The starting design is a 63-residue minibinder that lays two helices against a TetR family transcriptional regulator from Streptococcus.

The target's sequence is: MTRQEVKTQEAIFTAFFDLLAQKSFHDIRIGELCQKANIGRSTFYSHFTSKDDLLIAVCQQLFQHVFVTSSLAEHQTNQSLHKGSLEEQVTHLYQHFKENADKVTTLYQLEDDYFSRSLQAELQKYLVPILKPIYFKENALPDQLLDQYIIDTFLTTLSWWLHAQPDLEAIEITHYYLKLLA

The binder starts as: MSRSFAAEVLIKLLARVLERSEGDPTRDAVLFLEAYLRTGSRDEEARRLARKLLRIFKAELRQ

The predicted pose of the binder on its target:
């Protein structure tokens, strides 16, 4: 994308989050999005075919910010994994979520479950593979239960951190999370 | 009657929170159940269980 196209997309995303603070996703109209972003409808449709495509694009951009700069899959060289490296990777992940806390919270609370399902899929892809071999090696429990436990524990501790204990350092919440896995 | 997969995860998570508590386990359970209901599972059975447990632990905390 060009710089102008990026600026336009960012204006649309900002308008989208501003409207989500006031009303449900279902009630948002493309016309009021355009008005708030100070663009024409033709400009909106050059970026997105629908409100649903906008939601998908917003979620994808957020996941790129949260997961790409510290690709957890690229750190999965099994012979080099250890608790110290794992702590750094998990702490970095918490920091990225905190940097985007308002967006994460807003999207997770939508009646539409696209964001929550997609977030769980990203965690299944990037977080579970680095934690399960270390904390659940040779475990008799079903894989789906272990995977869901790792994911739900991460999301619950993240929620607790952002809403109840926001002054804790990311490394402190990481230690608590990993303690719940051990 | 079998519980949903998500409700089983919630029970296991709560048991671990209680086991690992270094302070007041009742207070820790309340805080985690509140956090769970904010961004935890969207499974209706698990959420109903979480709300029921939250009421129980809050009542215990008032004693």
């Amino acid at each position: 994308m060009t710089r102008q196209e990026v600026k336009t997309q960012e204006a649309i995303f900002t308008a989208f989050f501003d409207l989500l603070a006031q009303k449900s996703f279902h009630d948002i109209r493309i016309g009021e999005l355009c008005q708030k972003a100070n663009i024409g409808r033709s400009t909106f449709y050059s970026h997105f075919t629908s409100k649903d495509d906008l939601l998908i694009a917003v979620c994808q951009q957020l996941f790129q910010h949260v997961f790409v700069t510290s690709s957890l899959a690229e750190h999965q060289t099994n012979q080099s994994l250890h608790k110290g490296s794992l702590e750094e990777q998990v702490t970095h992940l918490y920091q990225h979520f905190k940097e985007n806390a308002d967006k994460v919270t807003t999207l997770y609370q939508l009646e539409d479950d696209y964001f929550s399902r997609s977030l769980q899929a990203e965690l299944q892809k990037y977080l579970v593979p680095i934690l399960k071999p270390i904390y659940f090696k040779e475990n008799a429990l079903p894989d789906q239960l272990l995977d869901q436990y790792i994911i739900d524990t991460f999301l619950t501790t993240l929620s607790w951190w952002l809403h109840a204990q926001p002054d804790l350092e990311a490394i402190e919440i990481t230690h608590y999370y990993l303690k719940l896995l051990a | 009657m079998s519980r949903s997969f998500a409700a089983e995860v919630l029970i296991k998570l709560l048991a671990r929170v209680l086991e690992r508590s270094e302070g007041d386990p009742t207070r820790d359970a309340v805080l985690f159940l509140e956090a769970y209901l904010r961004t935890g599972s969207r499974d209706e059975e698990a959420r109903r269980l979480a709300r029921k447990l939250l009421r129980i632990f809050k009542a215990e905390l008032r004693q």

On the binder's first helix, Phe5, Val9, Lys12 and Leu13 cover the target surface around Leu145 and Tyr149, while Arg16 and Arg20 hydrogen-bond to the backbone at the target's C-terminus. The second helix lies across the target's Thr156, Ser159 and Trp160, and the following loop reaches the stretch around target Tyr108. Every structure and every effect on binding here is computed, not measured.

How would you characterise the impact of F5Y, E22Y and R38H on the bound state? Binder Phe5 rests on the target's Gln144 and Leu145, Glu22 forms a salt bridge with target Lys179, and Arg38 hydrogen-bonds to target Ser159 and His163. The bound state is predicted to be destabilised, so the starting design remains the running best. Tyr5 keeps the same partners, but Tyr22 finds no lasting contact, and His38 bonds to target Gln109 instead while still touching His163. The lost salt bridge may contribute, though the mutations cannot be separated.

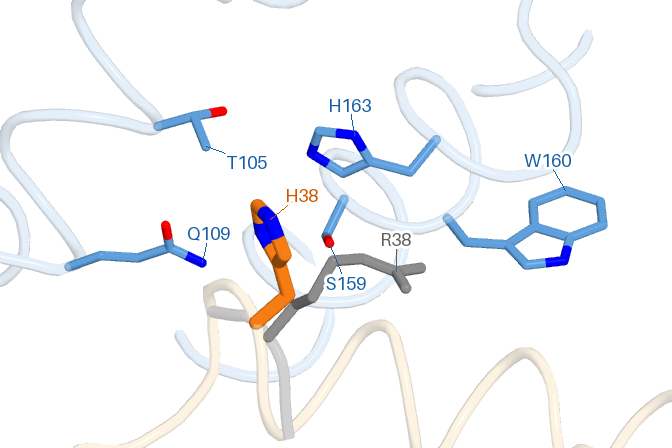
R38H, with the old side chain gray, the new one orange, and target residues including Gln109, Ser159 and His163 blue. Only one of the repeated predictions is pictured each time, with dashes for its possible hydrogen bonds; the text goes by what most predictions agree on, which may be fewer bonds.

Does A35F make this a weaker binder? Ala35, on the binder's second helix, nestles against target Ser159 and Trp160, with a backbone hydrogen bond to the serine. Yes, it is predicted to be far weaker, and the mutation is dropped. No reliable bound arrangement emerges, probably because a phenyl ring cannot fit where the helices approach so closely.

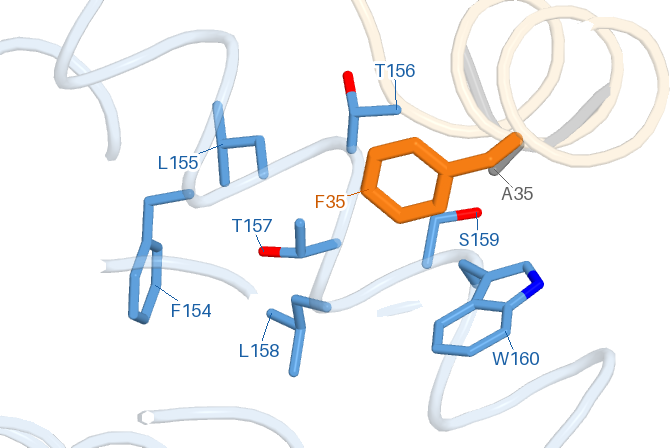
A35F laid onto the earlier design's pose, near target Thr156, Ser159 and Trp160.

Would L13M be a step backward? The binder's Leu13 sits against target Tyr149 and Thr153. No, it is a large predicted step forward and becomes the running best. Met13 keeps both partners and adds target Asp152, while binder Val17 now meets target Leu180. The flexible, unbranched methionine plausibly follows this surface better and lets the helix settle.

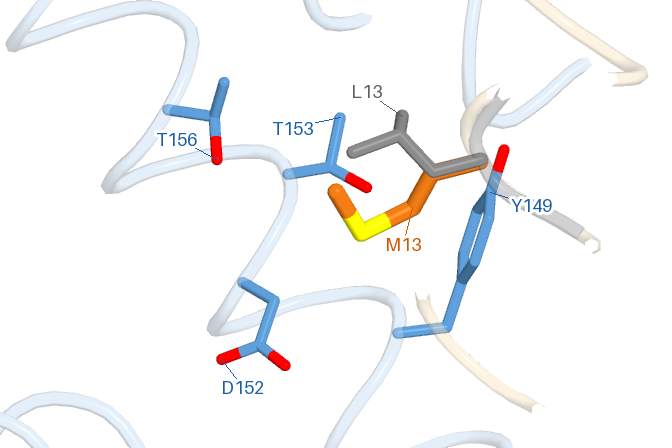
L13M beside target Tyr149, Asp152, Thr153 and Thr156.

What do K12L, E22G and R42K do to the bound state? Binder Lys12 lies on target Leu145 and Tyr149, Glu22 pairs with target Lys179, and the loop residue Arg42 bonds to the target backbone at Leu110 and Glu111. The modelled complex is destabilised, and none is kept. Leu12 holds the same neighbours, Gly22 loses the salt bridge, and Lys42 shifts to target Tyr108 and Ser116. The missing charge pair is again a suspect, but unproven.

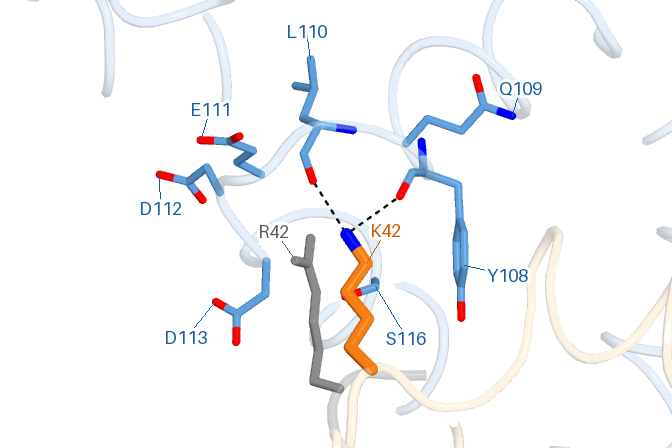
R42K with target Tyr108, Leu110, Glu111 and Ser116.

Might K12M, L31M and A35P weaken the binder? Its Lys12 contacts target Leu145 and Tyr149, Leu31 grazes target Trp160, and Ala35 fits against that tryptophan and Ser159. Yes, predicted binding is much weaker, so the set is discarded. The contacts alone don't explain it: Met12 adds target Leu141, Met31 settles on Trp160, and Pro35 adds target Thr156. Proline lacks the backbone NH that a helix relies on, so it may strain the second helix.

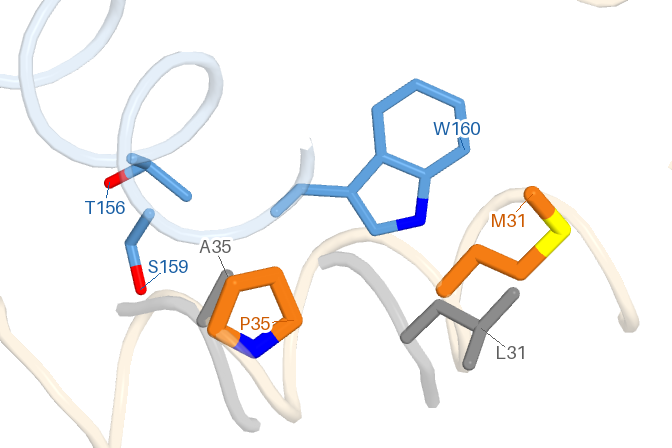
A35P and L31M against target Thr156, Ser159 and Trp160.

Would L31K set the binder back? Its Leu31 only skims the target's Trp160. Yes, computed binding worsens sharply, and leucine stays. Lys31 makes just glancing contact with target Trp160 and Gln165, which hardly accounts for so large a loss. A positive charge may be unwelcome at this edge of the interface.

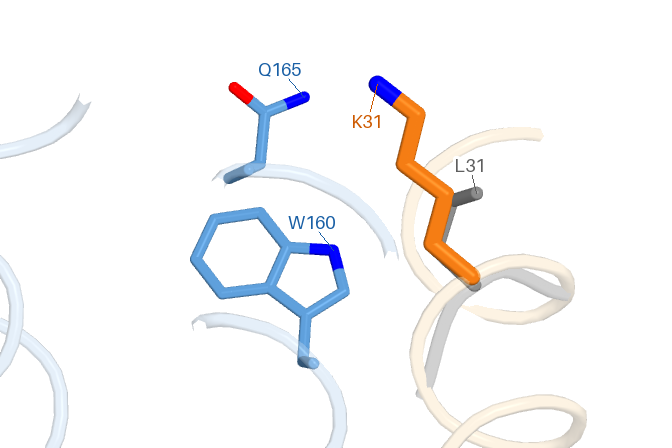
L31K near target Trp160 and Gln165.

How does K12N affect the bound state? The binder's Lys12 stretches over target Leu145 and Tyr149. The complex is predicted to be strongly destabilised, and the running best stands. Asn12 reaches only Tyr149, and binder Arg16 stops leaning on target Leu180. Lysine's long hydrocarbon stem probably supplies a nonpolar cover that short, polar asparagine cannot.

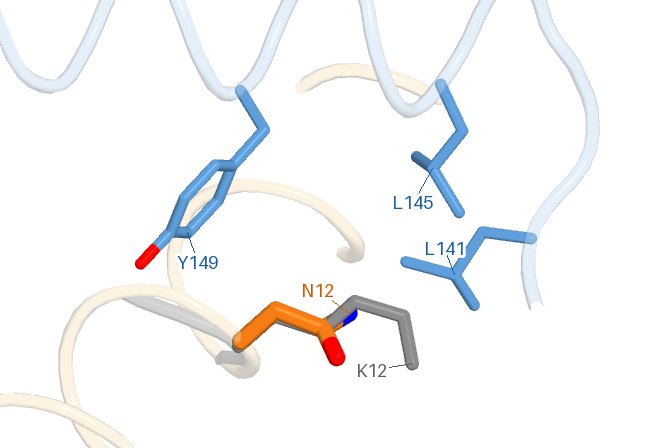
K12N with target Leu141, Leu145 and Tyr149.

Is the binder weaker with E22K, F32L and A35R? Its Glu22 pairs with target Lys179, Phe32 rests on target Thr156, and Ala35 faces target Ser159 and Trp160. Yes, it is far weaker in the prediction, with no dependable placement on the target, and the set is rejected. Arginine could crowd the alanine's niche, and Lys22 would face a like charge.

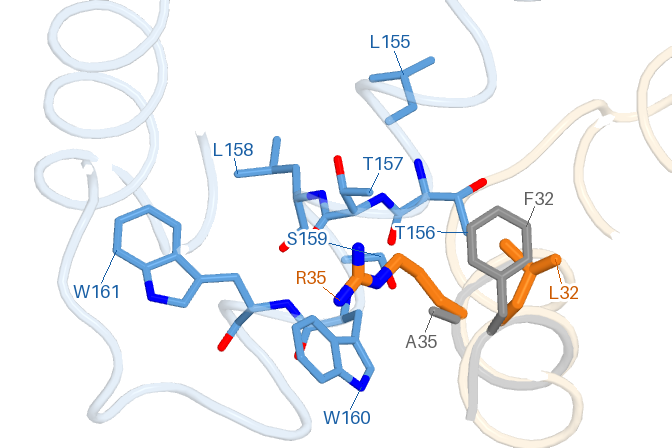
A35R and F32L laid onto the earlier design's pose, by target Thr156, Ser159 and Trp160.

Would R16I, L31I and A35S be a step backward? Binder Arg16 touches target Leu180 and bonds to the backbone of Ala182, while binder Leu31 and Ala35 both border target Trp160. Yes, expected binding falls steeply, and none carries forward. The docking becomes uncertain. Isoleucine cannot supply arginine's side-chain hydrogen bonds, though either accompanying mutation could also matter.

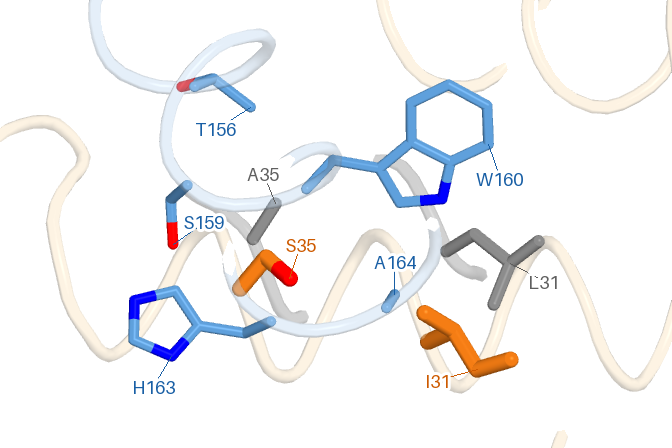
A35S and L31I near target Ser159, Trp160 and His163.

What is the impact of L31V on the bound state? The binder's Leu31 just brushes target Trp160. The modelled stability is essentially unaltered, so leucine is retained. Val31 sits more fully on the tryptophan, and binder Lys12 picks up target Leu141, but these additions apparently bring little net benefit.

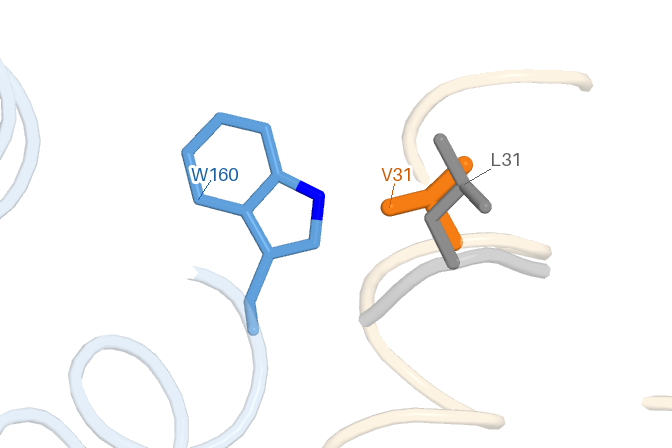
L31V beside target Trp160.

Do F5T, F32T and A35F make a weaker binder? Binder Phe5 covers target Gln144, Leu145 and Gln148, Phe32 meets target Thr156, and Ala35 abuts target Ser159 and Trp160. Yes, a much weaker one is predicted, and the set is dropped. No trustworthy complex forms. A35F was already damaging alone, so this says little about either threonine.

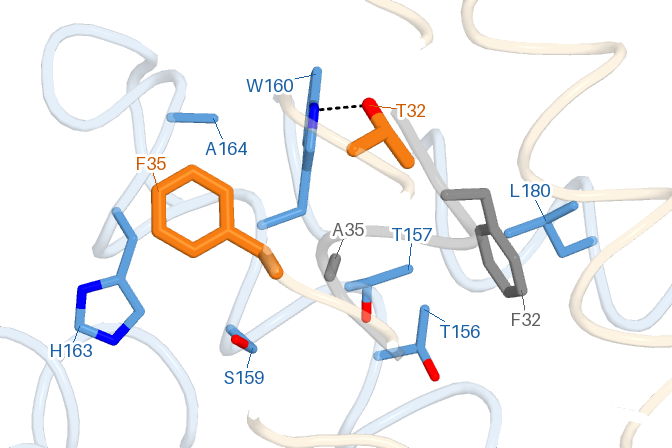
A35F and F32T with target Thr156, Ser159, Trp160 and Leu180.

Would F5L cost the binder ground? Its Phe5, near the start of the first helix, lies over target Gln144, Leu145 and Gln148. No, predicted binding improves, and F5L joins L13M in the running best. Leu5 has the same partners, so the contacts give no clear reason. A smaller aliphatic side chain may simply fit more comfortably.

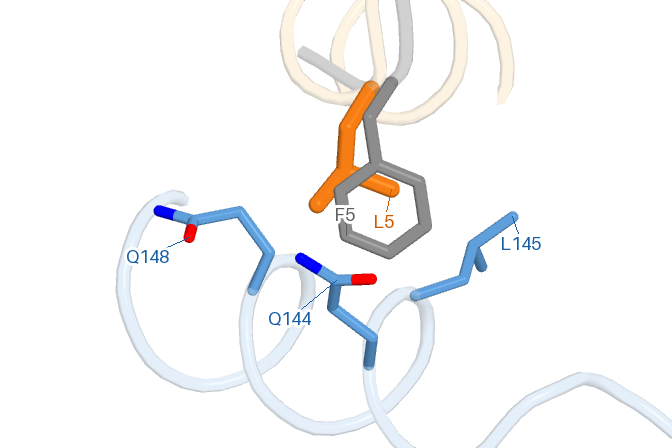
F5L against target Gln144, Leu145 and Gln148.

How does the bound state respond to R16Y? Binder Arg16 leans on target Leu180 and hydrogen-bonds to the backbone of target Ala182. It is heavily destabilised in the calculation, so arginine stays. The variant cannot be placed with any certainty. A flexible, positive hydrogen-bond donor probably suits the oxygens at the target's chain end better than a neutral ring does.

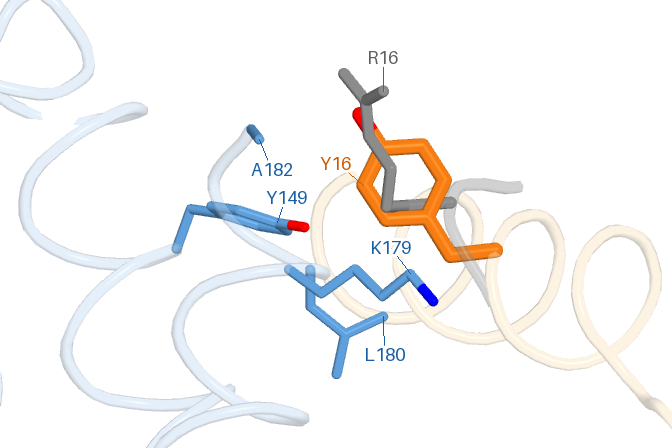
R16Y near target Tyr149, Lys179, Leu180 and Ala182.

Will V9H, R20D and F32A loosen the binder's hold? Its Val9 sits among target Gln148, Tyr149 and Asp152, Arg20 engages target Lys179 and the Ala182 backbone, and Phe32 covers target Thr156. Yes, the predicted hold is far weaker, with no convincing bound position, and all are discarded. Nonpolar packing and a hydrogen-bond donor are probably lost together, so blame cannot be assigned.

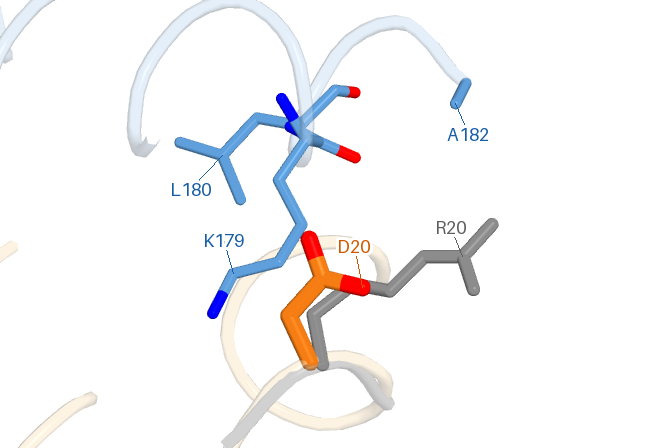
R20D laid onto the earlier design's pose, beside target Lys179, Leu180 and Ala182.

Would E8L be a move backward? Glu8, on the binder's first helix, has only marginal contact with target Leu145. Yes, modelled binding worsens, and glutamate stays. Leu8 remains just as peripheral, binder Lys12 loses Leu145, and Met13 trades target Thr153 for Thr156. The mutation seems to nudge the helix without adding useful packing of its own.

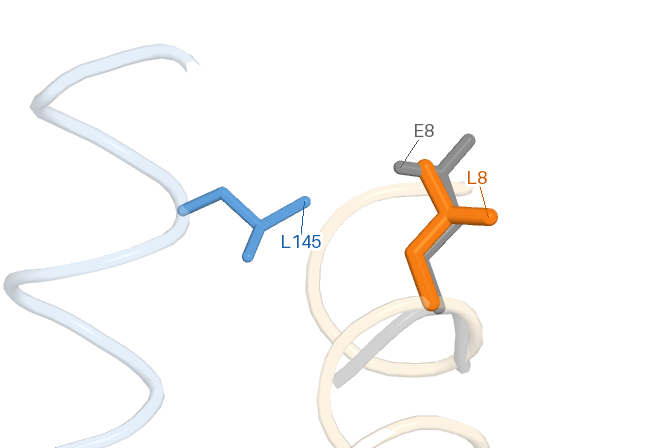
E8L next to target Leu145.

Where do R16F, F32T and R42N leave the bound state? Binder Arg16 holds the target's C-terminus, Phe32 touches target Thr156, and Arg42 bonds to target Ser116 and the backbone from Leu110 to Asp112. It is predicted to be greatly destabilised, and the running best is unchanged. No credible binding geometry remains, perhaps because polar anchors at separate parts of the site go at once.

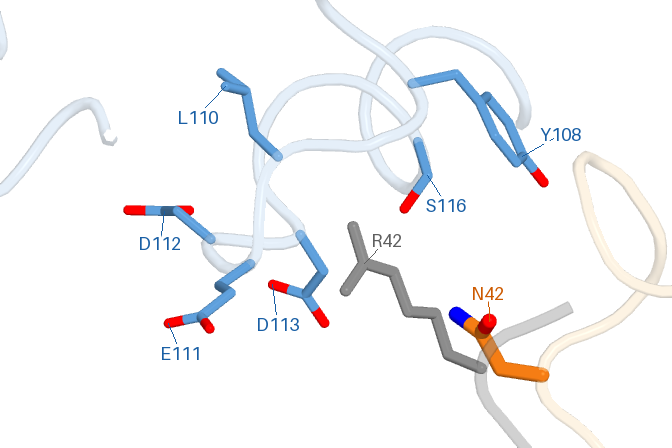
R42N with target Leu110, Glu111, Asp112 and Ser116.

Does R42K alone make the binder weaker? Its Arg42 bonds along the backbone of that same target loop and lies against target Asp113. Not weaker, just about equivalent in the prediction, so arginine is kept. Lys42 bonds to the backbone of target Tyr108 and contacts Ser116, suggesting that either long, positive side chain can serve. The earlier loss with K12L and E22G therefore more likely involved those mutations, although the background differed.

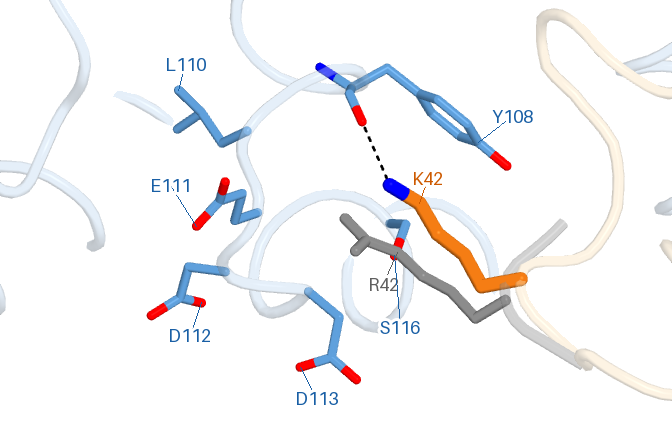
R42K among target Tyr108, Glu111, Asp113 and Ser116.

Would K12M, L31Q and T39L be a step backward? Binder Lys12 rests on target Leu145 and Tyr149, Leu31 grazes target Trp160, and Thr39, ending the second helix, meets target Tyr108, Leu155 and Ser159. No, they are a predicted step forward and enter the running best. Met12 contacts target Leu141 and Tyr149, and Gln31 hydrogen-bonds to Trp160. Leu39 gives up Leu155 but keeps its other partners and the backbone bond to Tyr108. Binder Arg20 also replaces Arg16 in packing against target Leu180. The new hydrogen bond and added nonpolar surface may both help, but no single mutation can be credited.

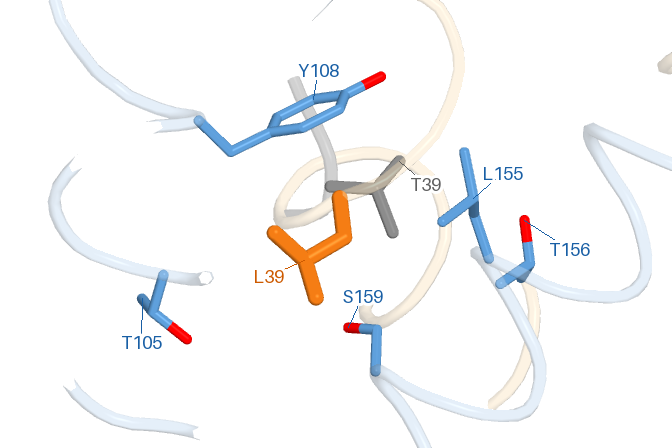
T39L beside target Tyr108, Leu155 and Ser159.

The overall best design carries F5L, K12M, L13M, L31Q and T39L. It is predicted to bind far better than the start, with a confidently modelled interface.

Its sequence is: MSRSLAAEVLIMMLARVLERSEGDPTRDAVQFLEAYLRLGSRDEEARRLARKLLRIFKAELRQ

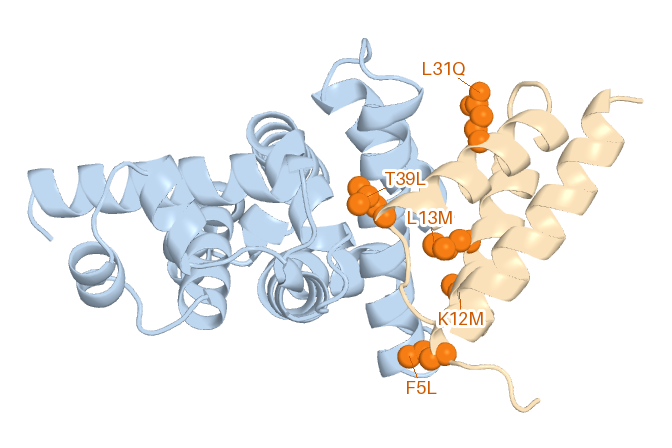
The whole final complex, with the target pale blue, the binder pale orange and the side chains that differ from the start as orange spheres.

On the binder's first helix, the predictions favour aliphatic side chains facing the target surface around Leu145 and Tyr149. Methionine at 13 has the strongest support, followed by leucine at 5, with Val9 between them and a long, largely nonpolar side chain at 12. At the target's C-terminus they favour keeping binder Arg16 and Arg20 as hydrogen-bond donors, and Glu22 opposite target Lys179, although positions 20 and 22 were only changed alongside others.

On the second helix, they favour a tiny alanine at 35 against target Ser159 and Trp160, with Phe32 retained beside it. Binder position 31 accepts neutral leucine, valine or, in combination, glutamine; 39 accepts threonine or leucine; and loop position 42 takes arginine or lysine. The changes they most clearly warn against are bulk at 35, lysine at 31, short polar asparagine at 12 and an aromatic ring at 16, with a smaller penalty for leucine at the peripheral position 8.